# Nanobody substitutions at the surface of a Tol-Pal-associated thioesterase

Target, a Tol-Pal system-associated acyl-CoA thioesterase from Alphaproteobacteria: MLHRFECRVYYDEVDFGGIVYYANYLKYIERARTEYVRDLGVDQTVLKDQGLVFAVKKLDADYLRPAKFDDVIRVETGLSAVTGARFFMEQNIWRKDEHLFACAVTIVCLTDLGKPARIPAEIRRKLQKNCA

Starting nanobody: QVQLQESGGGLVQAGGSLRLSCATSTHLRSLSKVAWFRQAPGKEREFVAVLWVRFGLTDYANSVKNRFTISRDNAKNTVYLQMNSLKPEDTAVYYCAARPRIGYSFDPESSYNWGQGTQVTVSS

Predicted complex (target, then binder):
Amino acid sequence: MLHRFECRVYYDEVDFGGIVYYANYLKYIERARTEYVRDLGVDQTVLKDQGLVFAVKKLDADYLRPAKFDDVIRVETGLSAVTGARFFMEQNIWRKDEHLFACAVTIVCLTDLGKPARIPAEIRRKLQKNCA
Amino acid sequence: QVQLQESGGGLVQAGGSLRLSCATSTHLRSLSKVAWFRQAPGKEREFVAVLWVRFGLTDYANSVKNRFTISRDNAKNTVYLQMNSLKPEDTAVYYCAARPRIGYSFDPESSYNWGQGTQVTVSS
């Protein structure tokens, strides 16, 4: 259900003041989503063989407190809803008990031509089983 | 704890309409989803409609699709259920329920907070 992904903030991810550059939060949550999908047993290479990919449609982010060099951060990922062509996630980043970042993410299934497509039924069922 | 108060129930003739209101004690944006359930005498509580607050996504039970519409007013911290083309089978106590946003130190399987319910009676 709620997936956890842990990583360390490295020097190339921070600005001169030692605070994570805002765009790198999106990389942290992307890595977490990759591991989440893998842990559900969803094989994105199978999706690609069918001419389909998952892409981010929308992000709604709140930057609450800065992450700093050498922090150990935890990304928590929950799946809120699944439709025929989209799924909706909430992802949060913590340092211990401090809430650093919150993001509502809309993912869409697309064809090679960039048009919306239905999520294959097997994959959609795996996602639906894990909705909060 | 979010507190929920339903209103707008009553007696209506078949084919008529009612709008239920669910006032929340917190800003709607602090909630993950708000849903309506109903319970007829002698039956289990059943899902009616849901709104995922941050995404604006809605979903409905098959029995009410195209007749009921869930909506909201953020300024009033209120969620609505517009019920059209009412049938005697829609007679029930209607409950509003809500969950806080995912990731606020809560288990995503945490239960709904429930209102007290409002009676809807549809006469033939």

The target site was mostly β-strand, with an acidic pair (D60, D62), a largely nonpolar patch (S80, A81, F88, A104) beside E90, and an area around N92, W94 and H99. All structures and binding outcomes were computed, and none was measured experimentally.

Numbering is sequential along each chain. Substituted residues belong to the nanobody, and their contact partners to the target. Each round was built on and compared with the working design, the best up to that point.

## The chain terminus and the acidic pair

Round 1 tested K33F/E109T. K33, in CDR1, hydrogen-bonded to the backbone of the target's terminal A132, while E109, in CDR3, had no stable partner. The variant was a poorer predicted binder and could not be placed reliably. Phenylalanine's side chain cannot donate a hydrogen bond, which may have contributed.

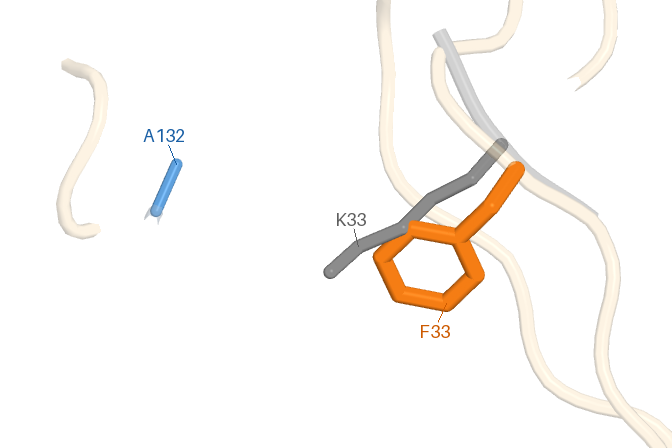
K33F near target A132, with the old side chain gray, the new one orange and the target blue. Dashes in these pictures mark polar contacts in a single prediction; the text goes by what most predictions agree on, which may be fewer bonds.

Round 2 combined R54G/R99F. R54, in CDR2, formed salt bridges with D60 and D62, and R99, in CDR3, grazed A132. The pair scored below the working design, with an uncertain binding position. Giving up the salt bridges without compensation was a possible cause.

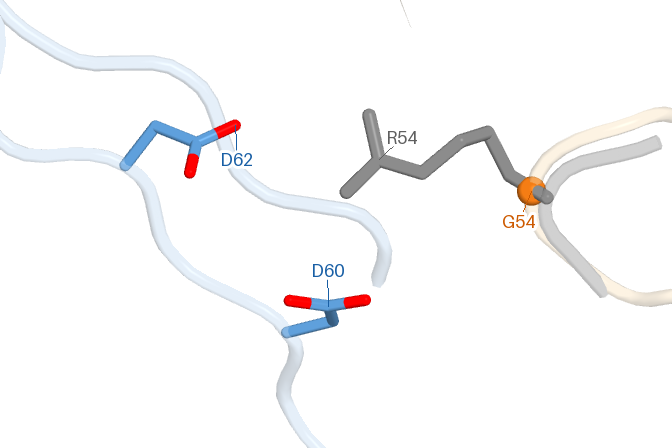
R54G near target D60 and D62.

In round 3, W52Y/S110G changed a CDR2 tryptophan that lay against S80 and A81 and hydrogen-bonded to the S80 backbone, plus a CDR3 serine with no lasting contact. The prediction was essentially unchanged, and neither was kept. Y52 retained only the A81 packing, suggesting that the S80 contacts were dispensable here.

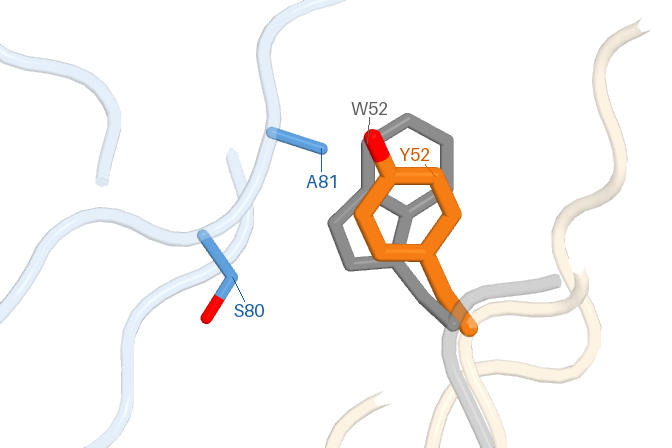
W52Y beside target S80 and A81.

Round 4, R54E/P108E, reversed the charge facing D60 and D62 and replaced a CDR3 proline resting on L2. It came out behind in the prediction. No dependable complex emerged, plausibly because glutamate was repelled by the aspartates, although P108E may also have mattered.

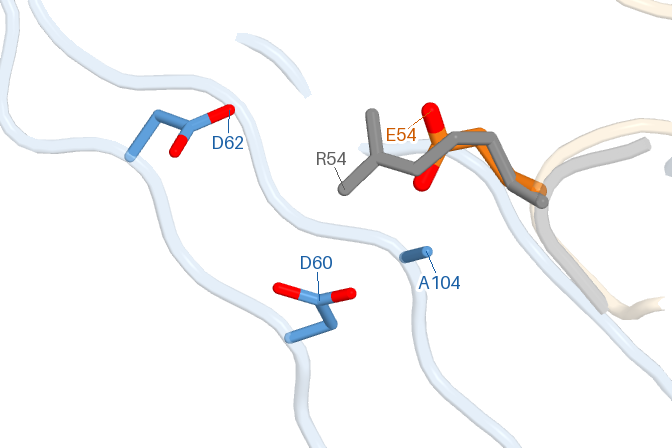
R54E near target D60, D62 and A104.

## CDR3 and the nonpolar patch

Round 5 introduced R99Y/Y104W. R99 only skirted A132, and Y104 packed against H99. The result was a better predicted binder and became the working design. W104 reached both H99 and A102, Y99 had no stable partner, and the nanobody's I102 gained packing on A132. The larger ring may have covered more surface, though its effect was not isolated.

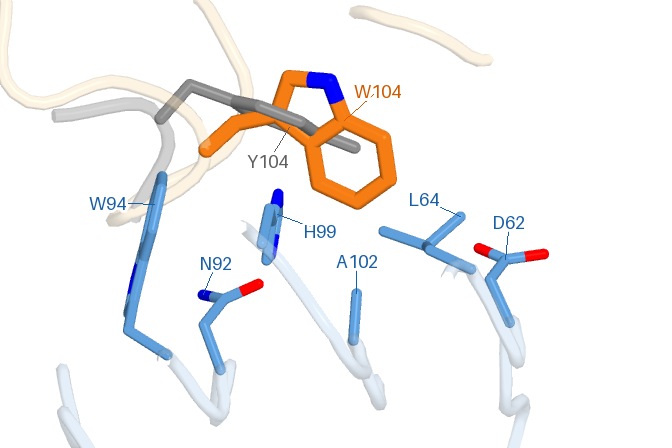
Y104W among target N92, W94, H99 and A102.

Round 6 tested I102R/G103Y. I102 packed on S80, E90 and A132 and made a backbone hydrogen bond to N92, while G103 brushed L2, E76, N92, W94 and H99. The variant was inferior by the score. R102 instead lay on W94 and hydrogen-bonded to H99, and Y103 merely grazed L2, suggesting that the bulkier pair displaced the loop.

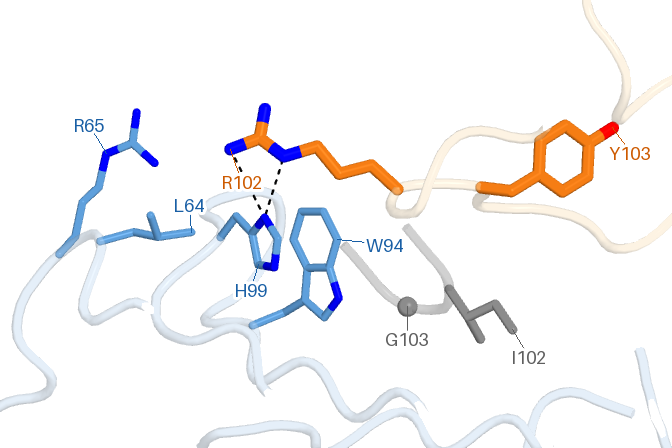
I102R/G103Y near target W94 and H99, with the old binder overlaid on the new pose.

In round 7, F55L/I102V shrank two side chains: F55 in CDR2, which covered S80, F88, E90 and A104, and I102, which also lay on S80 and E90. The variant scored far below the working design and lacked a reliable placement. The smaller residues probably underfilled this surface.

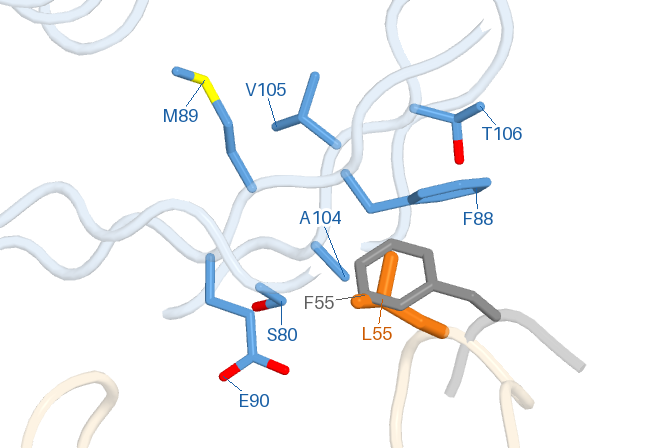
F55L near target S80, F88, E90 and A104.

## CDR1 and its neighboring loops

Round 8 combined R29L/S32L/R54K/F55I. In CDR1, R29 lightly touched D62 and S32 hydrogen-bonded to E90. R54 contacted the acidic pair and A104, and F55 covered the nonpolar patch. The combination was a much poorer predicted binder, with no trustworthy pose. Losing the hydroxyl and the aromatic ring may both have hurt, but the four effects were inseparable.

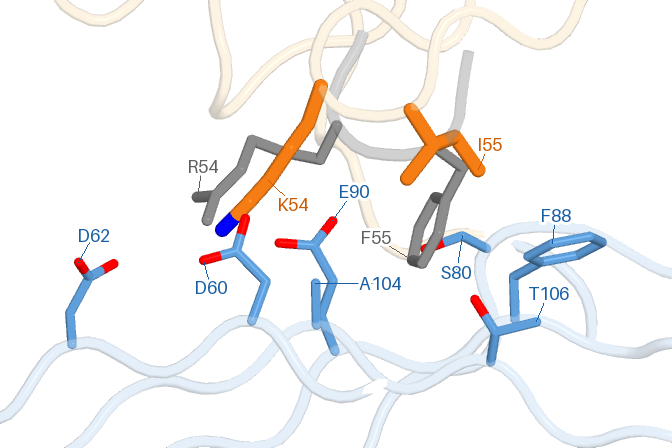
F55I and R54K near target D60, D62, F88 and E90, with the variant overlaid on the earlier pose.

Round 9, S32N/S105D, altered the serine bonded to E90 and a CDR3 serine without a regular partner. It was expected to reduce affinity. N32 only skimmed S80 and E90, and D105 found no partner. The nanobody's F55 lost its E90 packing, although R54 gained packing on D60. Asparagine may have been too long to reproduce serine's bond.

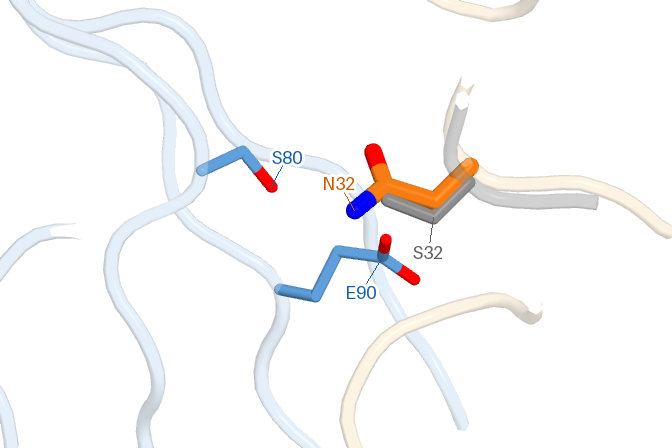
S32N beside target S80 and E90.

Round 10 tested R29D/S32L/K33L/F106Y. R29 and K33 lightly touched D62 and A132, respectively, S32 bonded to E90, and F106 in CDR3 packed on W94. The variant came out far behind in the prediction, its position unresolved. Removing two positive charges and a hydroxyl, while adding an acid, probably suited the acidic surface poorly.

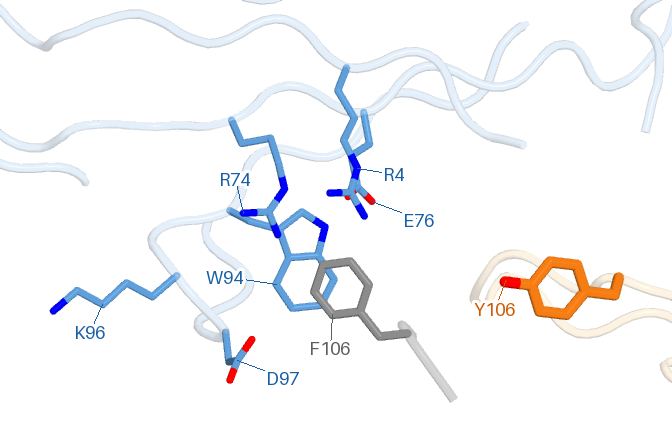
F106Y near target W94, K96 and D97, with the variant overlaid on the earlier pose.

## The W94 area and the acidic residues

Round 11 paired W104Q/F106Y, changing the rings that lay on H99 and A102 and on W94, respectively. It was superior by the score and became the working design. Q104 packed on W94, Y106 had no persistent contact, and the nanobody's F55 gained V105. These contacts did not clearly explain the improvement.

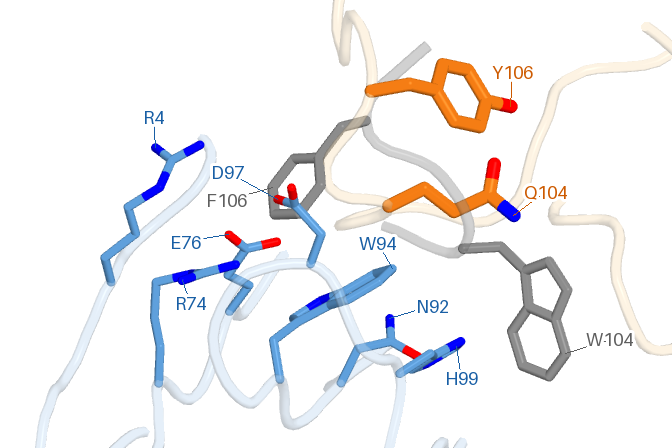
W104Q/F106Y near target N92, W94, D97 and H99.

In round 12, R29D/R54K replaced two arginines that both now formed salt bridges with D60 and D62. R54 also touched A104 and the D60 backbone. Predicted binding was far poorer. D29 lost its partners, K54 kept only D62 and A104, and the nanobody's F55 lost V105. Placing an acid near the acidic pair while weakening its remaining partner was a likely cause.

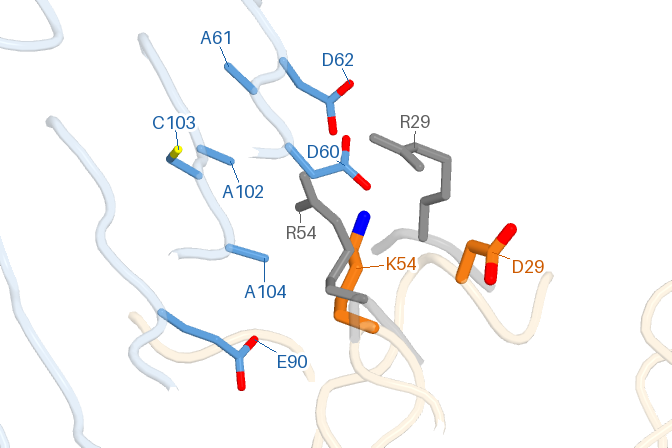
R54K/R29D near target D60, D62 and A104.

## The center of CDR3 and its surroundings

Round 13 tested G103I/S105N. G103 sat lightly against L2, E76, N92 and W94, and S105 had no consistent contact. The variant was far inferior by the score. I103 made a backbone hydrogen bond to W94 and N105 grazed E76, but the nanobody's I102 lost packing on E90, and R54 on A104. A branched side chain may have pushed the loop out of position.

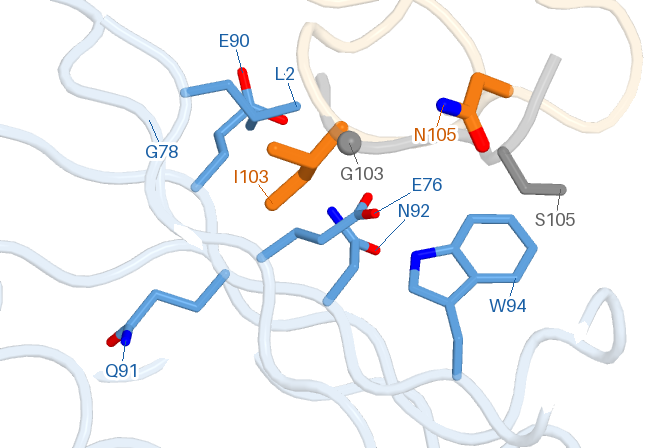
G103I/S105N near target E76, E90, N92 and W94.

Round 14 combined S32T/W52I/I102P/G103A. S32 bonded to E90, W52 contacted S80 and A81, I102 packed on G78, E90 and A132, and G103 skimmed the N92 area. The result scored far below the working design and could not be positioned with confidence. Proline may have distorted CDR3, though any of the four could have contributed.

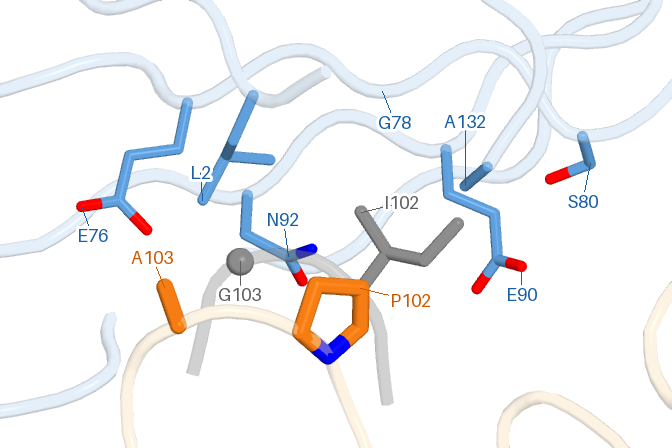
I102P/G103A near target G78, E90, N92 and A132.

Round 15, S32R/R101I, replaced the serine bonded to E90 and a CDR3 arginine then lying on H99 and A102. It came out behind in the prediction. R32 packed on E90 and A132 and bonded to the A132 backbone, whereas I101 only brushed E90, N92 and H99, and the nanobody's R54 lost A104. The new contacts apparently did not repay the lost ones.

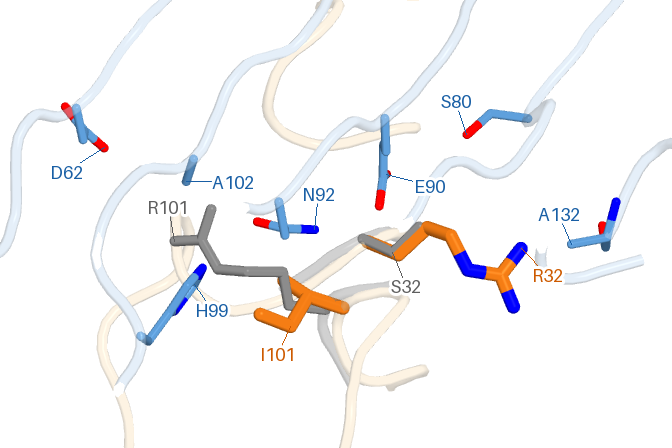
R101I/S32R near target E90, H99, A102 and A132.

Round 16 tested V53P/R54P/I102L/Q104W. V53, in CDR2, had no stable partner, R54 engaged D60, D62 and A104, I102 packed on G78, E90 and A132, and Q104 lay on W94. The variant was a far better predicted binder and was adopted.

L102 added S80 packing and backbone hydrogen bonds to E90 and N92. W104 bonded to N92 and covered H99 and A102. The nanobody's R101 formed a salt bridge with E90 and Y106 packed on W94, while F55 lost V105. P53 had no stable partner and P54 made only glancing contacts, so R54's salt bridges were not essential. A closer CDR3 fit and a stiffer CDR2 may have outweighed their loss, but no substitution could be credited alone.

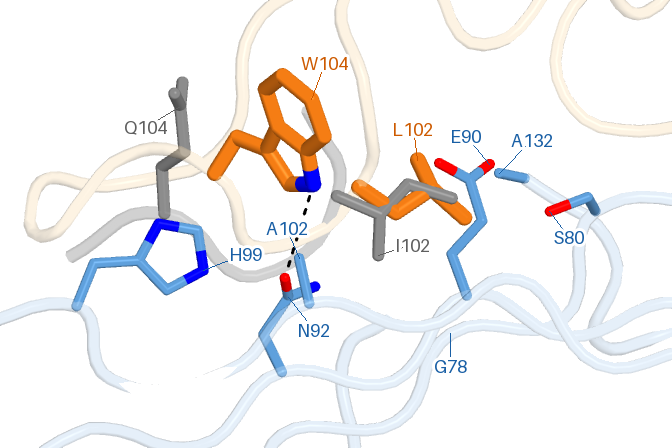
I102L/Q104W near target G78, S80, E90, N92, H99 and A102.

## What the target favors

The best design came from round 16 and carried V53P/R54P/R99Y/I102L/Y104W/F106Y. It scored far above the start, with a confidently predicted interface.

Final nanobody: QVQLQESGGGLVQAGGSLRLSCATSTHLRSLSKVAWFRQAPGKEREFVAVLWPPFGLTDYANSVKNRFTISRDNAKNTVYLQMNSLKPEDTAVYYCAAYPRLGWSYDPESSYNWGQGTQVTVSS

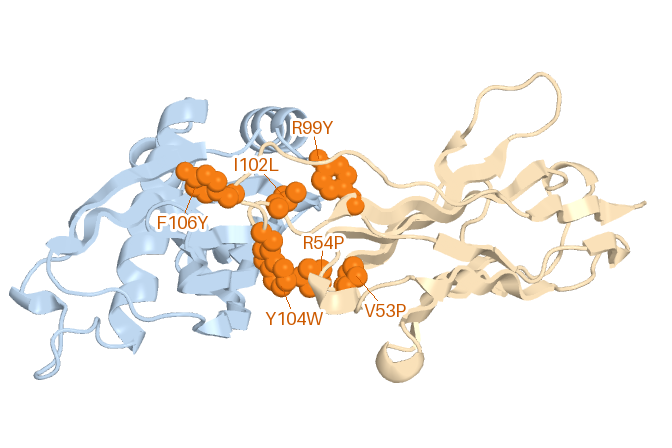
The final complex, with the target pale blue, the binder pale orange and side chains differing from the start as orange spheres.

The predictions favored nanobody F55 on the patch around target F88 and A104, flanked by L57 and an aromatic at 52. Target E90 was best served by the binder's small S32 hydroxyl, positive R101 and aliphatic L102, whose backbone also bonded to N92. Glycine at binder position 103 allowed a close approach to target W94. Binder W104 covered target H99 and A102, although glutamine also served in one background, and Y106 lay on target W94, K96 and D97. Binder R29 and K33 supplied partners for target D62 and A132.

The predictions disfavored acids facing target D60 and D62, smaller aliphatic residues at binder position 55, larger residues at 32 or 103, and valine, proline or arginine at 102. Because every substitution was tested alongside others, these preferences remain inferences.